Designing a minibinder for a Rhodococcus LGFP repeat-containing protein

The target is an LGFP repeat-containing protein from Rhodococcus.

Target sequence, possibly one domain of the protein: MGTVTAAAAPAPGPVHVQAADCKGYWPSPYQVCGEIKDLYDSLGGPSSSLSFPKGNEVTNPDGSKRQEFLGGAIVWTAATGAYVE

Starting binder sequence: MKEEFIKIGKKYGAPDEQIDDVIETAEAALAKMGIKDDDEYSRRVQEIAELWIEWLKANGYKPKD

In silico complex, binder last:
Amino acid sequence: MGTVTAAAAPAPGPVHVQAADCKGYWPSPYQVCGEIKDLYDSLGGPSSSLSFPKGNEVTNPDGSKRQEFLGGAIVWTAATGAYVE
Amino acid sequence: MKEEFIKIGKKYGAPDEQIDDVIETAEAALAKMGIKDDDEYSRRVQEIAELWIEWLKANGYKPKD
């Protein structure tokens, strides 16, 4: 009698990150990926004051990320998301 | 400015089409930035040219001497 249905709504399940979305900005040899890419593109990408990427994204041991551009840098943290440094 | 990109492309043996493409790409990006200061514009051009040199080296191009 009785239907035992465990309607578990676990915390958001395994992170189904789309594969890291990386984009090239030729003639730069470096790619911009993920949330840093999203912010960079929203600013106008190579046409922004940041200009072209001058290095690949660096992931720090605490999980934060930083990428350098000709005109500045973008930082990402879990607490803040991406922002221009 | 175009002359700098042409010089680099010939030095590294880049195809003429790639030389034209990089000039067009750099000009389009810089035009959208709205840079009004000639010195700032020239600096950005030089920085972009240096990135292209890095790309060329990473993609197997070597300077001709």

All structures and effects on binding described here are computed predictions, not measurements.

Trial 1 takes the starting design as the baseline. What happens when the binder's third helix receives Leu51Thr and Glu54Ile?

Prediction: The pair is severely damaging. Leu51 lies against the target's Ser28, Pro29, Tyr30, Phe52, Lys54 and Leu70, whereas threonine reaches only Ser28, with which it forms a hydrogen bond. Ile54 touches target Pro29 and Tyr30 but loses glutamate's hydrogen bond to the latter. Losing leucine's broad nonpolar contact is a likely cause, although neither mutation is tested alone.

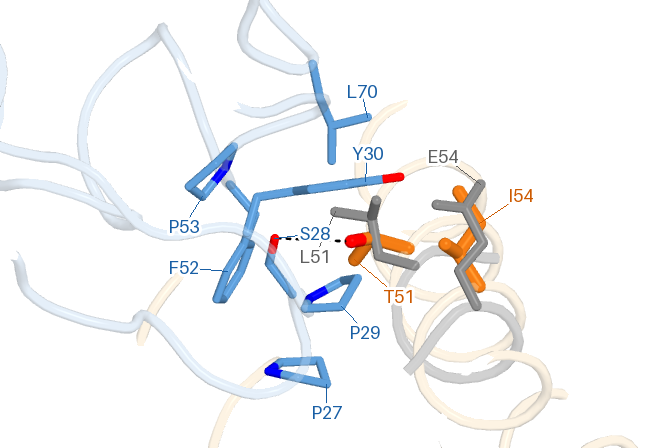
Leu51Thr and Glu54Ile near target Ser28, Pro29 and Tyr30, with old side chains gray, new ones orange and target residues blue. The close-ups each come from a single predicted structure, whose polar contacts are dashed; the description keeps to bonds found in a majority of the models.

In trial 2, how does the same helix take Arg44Val with Leu51His?

Prediction: These mutations are highly damaging. In the baseline, Arg44 hydrogen-bonds to the backbone of target Ser49 and touches Ser51. Valine's side chain cannot make that bond, and histidine is more polar than leucine. The variant cannot be placed reliably on the target, so its contacts are unknown.

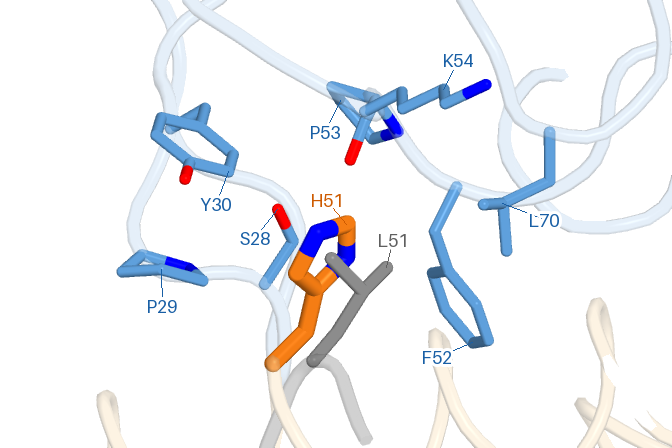
Leu51His among target Ser28, Tyr30, Phe52 and Leu70.

What does Trp52Val, also in the third helix, do in trial 3?

Prediction: It is damaging. Tryptophan rests against target Trp26 and Pro27, while valine reaches only the proline. Binder Leu51 also loses target Pro29 and Tyr30. New contacts along the second helix apparently cannot make up for the large ring.

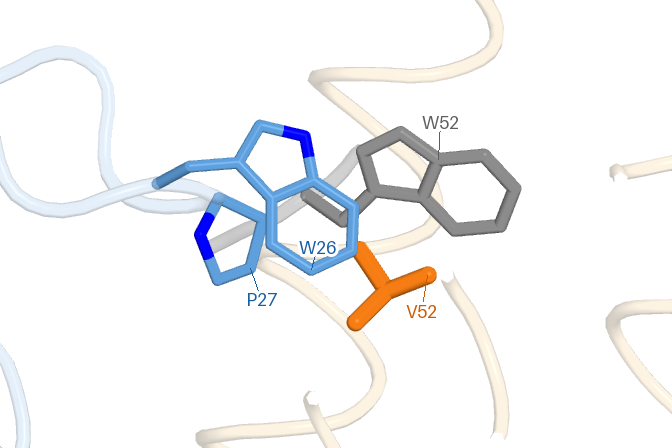
Trp52Val beside target Trp26 and Pro27.

Trial 4 combines Lys7Arg in the first helix with Asp21Ala in the second. What follows?

Prediction: The pair is tolerated, with no real change, so the baseline stays. Neither residue at position 7 steadily touches the target, and alanine keeps aspartate's contact with target Trp26, suggesting that the charge is dispensable.

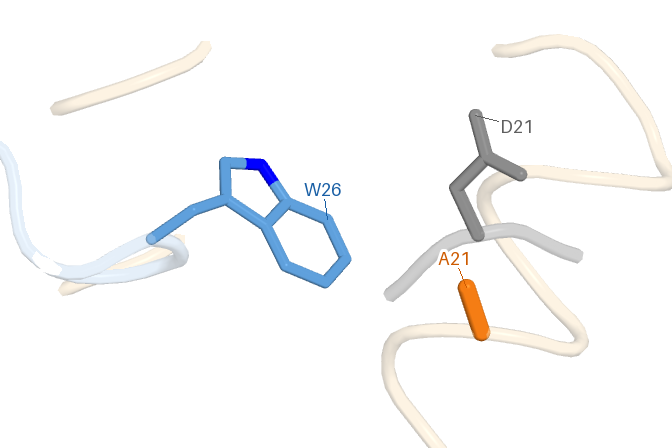
Asp21Ala beside target Trp26.

How does trial 5 fare, with Ala29Leu in the second helix and Glu54Asp in the third?

Prediction: Together they are damaging. Leu29 adds target Ser47 to alanine's contacts with Pro46 and Phe52. The shorter Asp54 loses the hydrogen bond to target Tyr30, and binder Leu51 parts from target Pro29. Leucine may be too bulky here, but either mutation could be responsible.

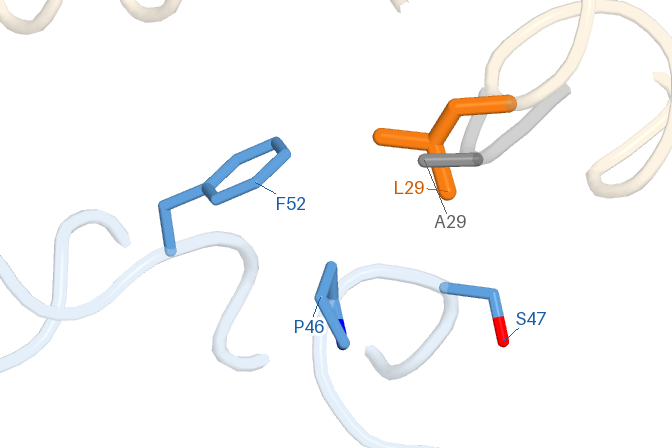
Ala29Leu near target Pro46, Ser47 and Phe52.

In trial 6, what is the effect of Glu47Leu in the third helix?

Prediction: It is tolerated but brings no gain and is not kept. Both side chains lie against target Leu70, so glutamate's carbon stem may already supply the nonpolar contact needed.

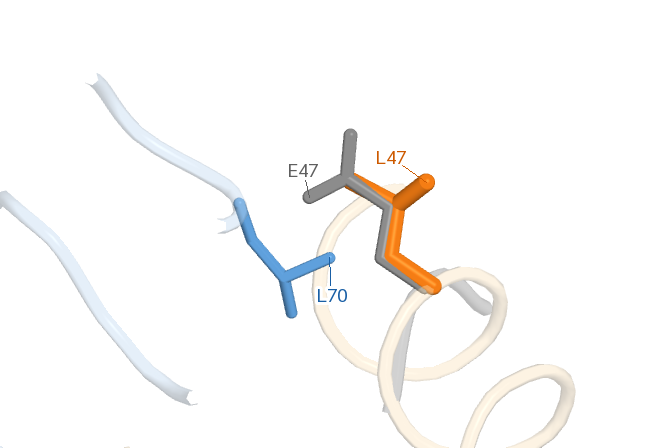
Glu47Leu beside target Leu70.

What about Met33Tyr, in the second helix, for trial 7?

Prediction: The mutation is tolerated, leaving the baseline as it is. Methionine touches target Ser47, while tyrosine meets Ser48 and Ser49 in the same loop, apparently an even trade.

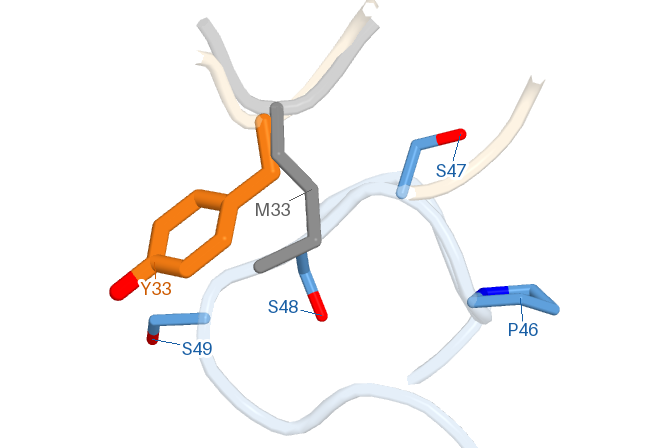
Met33Tyr near target Ser47, Ser48 and Ser49.

Trial 8 puts Asp21Glu and Ala29Val into the second helix. How does the binder respond?

Prediction: The pair is tolerated without benefit and is set aside. Position 21 still touches target Trp26, and position 29 still meets target Pro46 and Phe52, where there seems to be room for a modest enlargement.

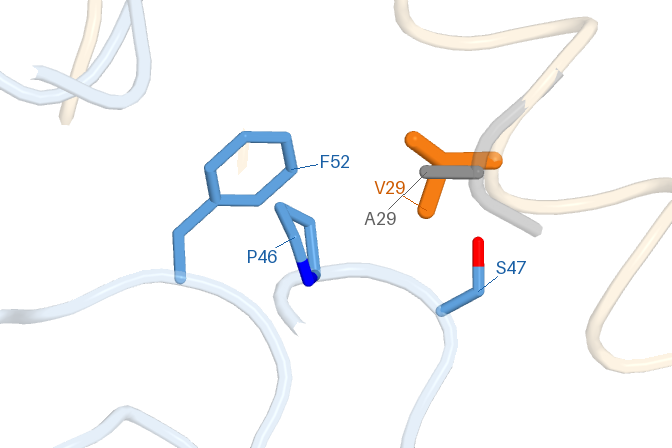
Ala29Val near target Pro46 and Phe52.

In trial 9, what comes of Thr25Arg in the second helix?

Prediction: It is advantageous and enters the baseline. Threonine only grazes target Trp26, Pro27 and Phe52, whereas arginine settles against Trp26. Its long stem and flat, positively charged tip suit an aromatic ring, which may explain the gain. Binder Met33 also picks up target Leu70, while binder Glu54 loosens from target Pro29.

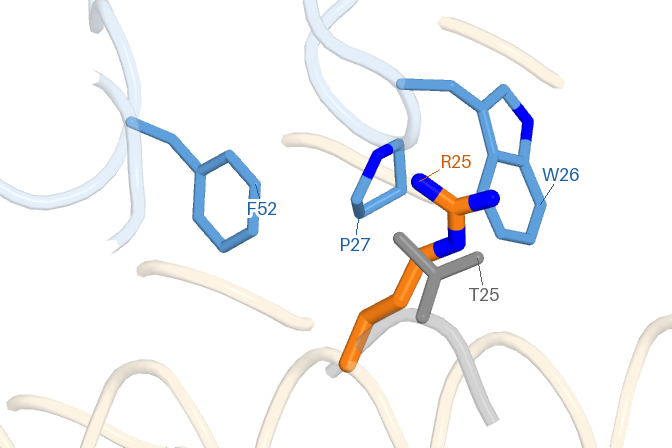
Thr25Arg near target Trp26, Pro27 and Phe52.

Trial 10 changes both contacting helices, with Arg25Trp and Leu51Glu. What is the result?

Prediction: The combination is severely damaging. No trustworthy bound arrangement emerges, so the new contacts cannot be read. Glutamate would put a charge where leucine meets target Pro29, Tyr30 and Leu70, which is probably costly. Replacing the arginine beside target Trp26 may also hurt.

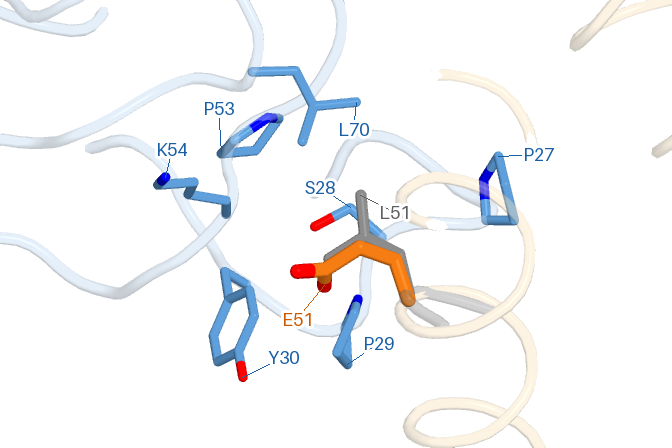
Leu51Glu laid onto the baseline's pose, near target Pro29, Tyr30 and Leu70.

What do Asp21Asn and Lys32Asn do to the second helix in trial 11?

Prediction: The pair is advantageous, and both are carried forward. Position 21 keeps its contact with target Trp26. Lysine simply leans on target Ser47, but Asn32 also hydrogen-bonds to its backbone. That bond is a plausible source of the gain, though this trial cannot separate the mutations.

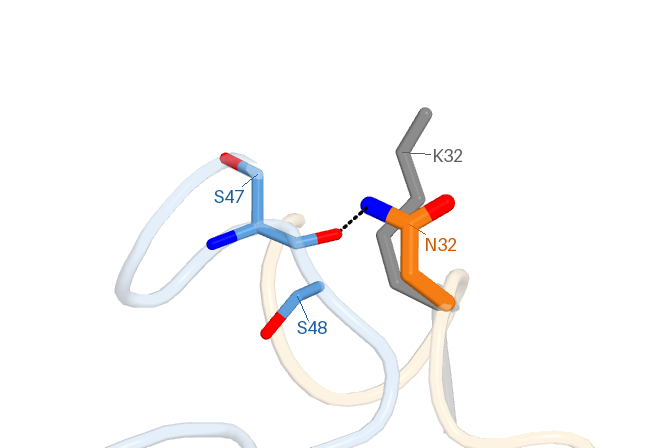
Lys32Asn beside target Ser47 and Ser48.

Trial 12 revisits that position. How does Asn32Ile compare?

Prediction: Isoleucine is damaging. It touches target Ser47 and Ser48 but has no polar group to keep the backbone hydrogen bond, and binder Met33 loses target Leu70. This serine-rich loop seems to reward a well-placed amide over nonpolar bulk.

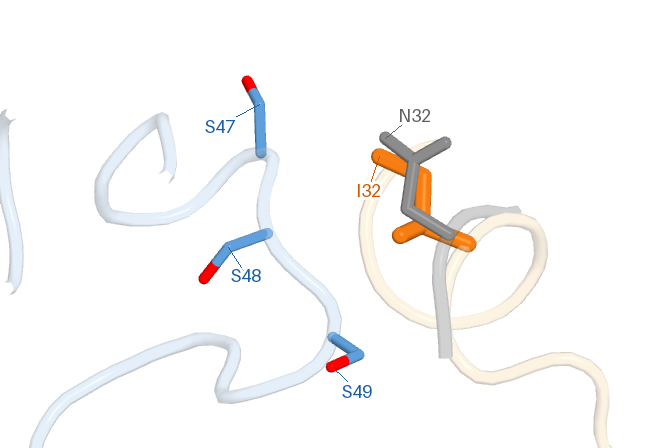
Asn32Ile near target Ser47, Ser48 and Ser49.

In trial 13, what if the second helix carries Arg25Gln and Ala29Ile?

Prediction: The effect is strongly damaging. In the baseline, Arg25 now both lies against target Trp26 and hydrogen-bonds to its backbone; glutamine keeps only the bond. Ile29 adds target Pro46 and Ser47 to alanine's contact with Phe52, yet binder Asn32 loses its bond to target Ser47. Lost packing and a crowded loop could both contribute.

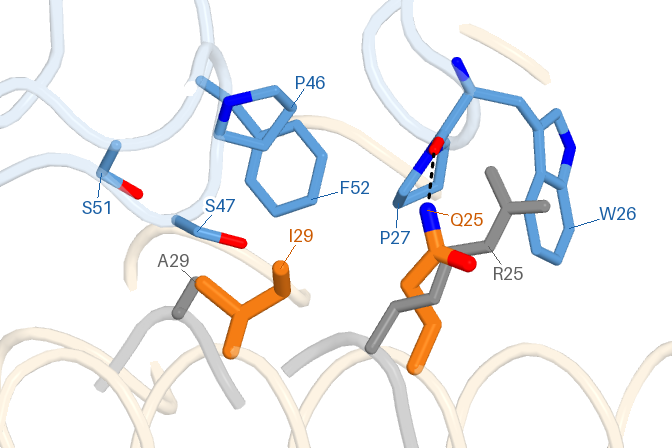
Arg25Gln and Ala29Ile near target Trp26, Pro46, Ser47 and Phe52.

How does the same helix take Met33Val in trial 14?

Prediction: This mutation is damaging. Methionine now reaches target Ser51 and Leu70, while valine merely brushes Ser48 and Ser49. Binder Asn32 and Arg44 lose their hydrogen bonds to the target backbone at Ser47 and Leu70, respectively. Since tyrosine is tolerated in trial 7, reach may be what matters.

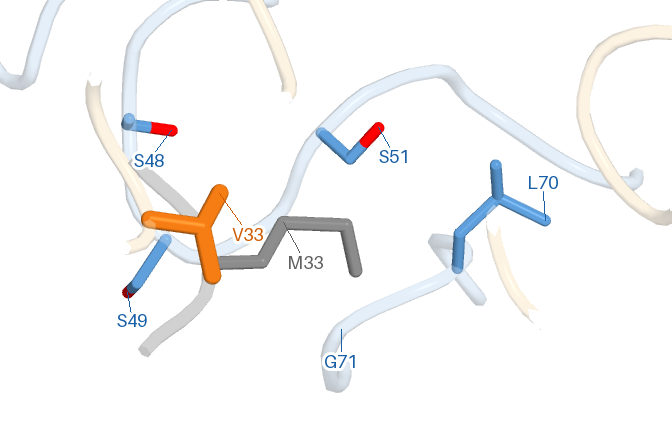
Met33Val near target Ser48, Ser49, Ser51 and Leu70.

Trial 15 introduces Glu27Ala in the second helix. What happens?

Prediction: It is advantageous and joins the baseline. Neither side chain steadily touches the target, so contacts do not explain the result. Alanine's preference for helices is one possible reason.

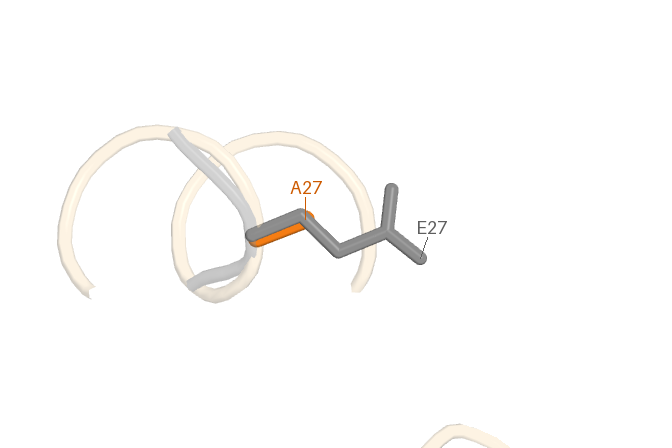
Glu27Ala, with no target residue close enough to be drawn.

In trial 16, what does Asn21Ala do in that helix?

Prediction: Alanine is tolerated with little change, and Asn21 stays. Both touch target Trp26. This indifference suggests that Lys32Asn is the useful half of trial 11.

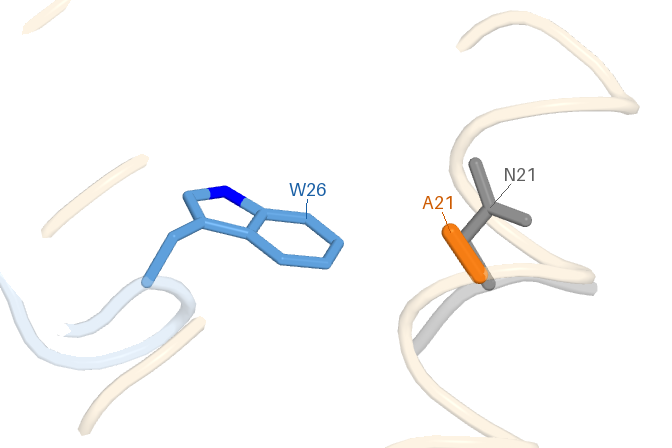
Asn21Ala beside target Trp26.

Trial 17 pairs Ala28Arg in the second helix with Glu54Ile in the third. How do they fare?

Prediction: Together they are advantageous, and both are kept. Arg28 skims target Ser47, where alanine has no steady contact. Ile54 turns glutamate's now marginal contact with target Pro29 into real packing, as suits a nonpolar side chain beside a proline ring. Either could supply the gain. The result also points to Leu51Thr as the main problem in trial 1.

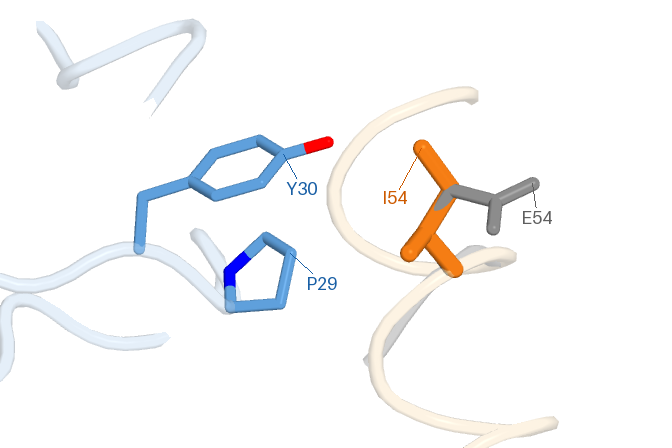
Glu54Ile beside target Pro29 and Tyr30.

In trial 18, what follows from Gln18Leu and Arg25Ile in the second helix?

Prediction: The pair is damaging. Position 18 touches target Trp26 either way. Ile25 meets target Trp26 and Phe52 but gives up arginine's backbone hydrogen bond, a plausible cost that is not separated from the effect of Gln18Leu.

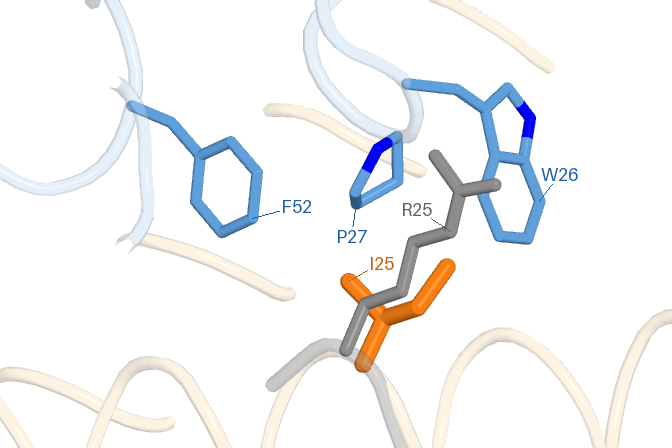
Arg25Ile near target Trp26, Pro27 and Phe52.

The best design comes from trial 17 and carries Asp21Asn, Thr25Arg, Glu27Ala, Ala28Arg, Lys32Asn and Glu54Ile. This set is predicted to be highly advantageous over the start, with a confidently modelled interface.

Final binder sequence: MKEEFIKIGKKYGAPDEQIDNVIERAARALANMGIKDDDEYSRRVQEIAELWIIWLKANGYKPKD

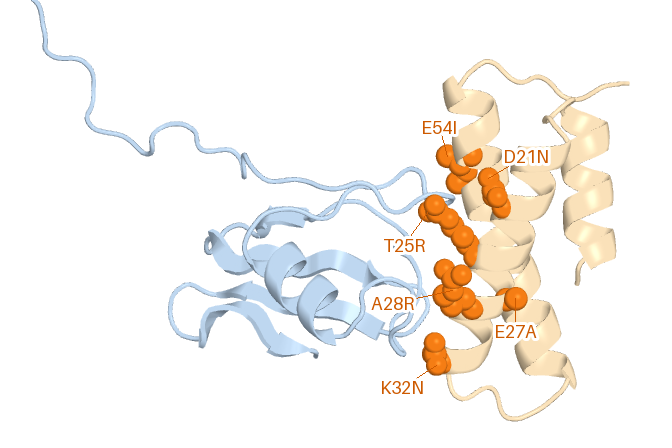
The final complex, with the target pale blue, the binder pale orange and side chains that differ from the start as orange spheres.

The predictions favor a binder that lays two helices across the target's loops. On the third helix, they favor leucine at 51 against target Pro29, Tyr30 and Leu70, and tryptophan at 52 against target Trp26 and Pro27. Isoleucine suits 54, though its gain comes paired with Arg28. Binder Val22, Ile48 and Trp55 add nonpolar contacts but are untested.

On the second helix, they favor arginine at 25 to pack and hydrogen-bond with target Trp26, asparagine at 32 for the backbone of target Ser47, a small residue at 29 and a long one at 33. Alanine is preferred at 27, away from the interface, while binder positions 21 and 47 accept the replacements tried. The changes to avoid are polar residues at 51, shrinking 33 or 52, and probably side chains larger than valine at 29 or nonpolar replacements at 25 and 32.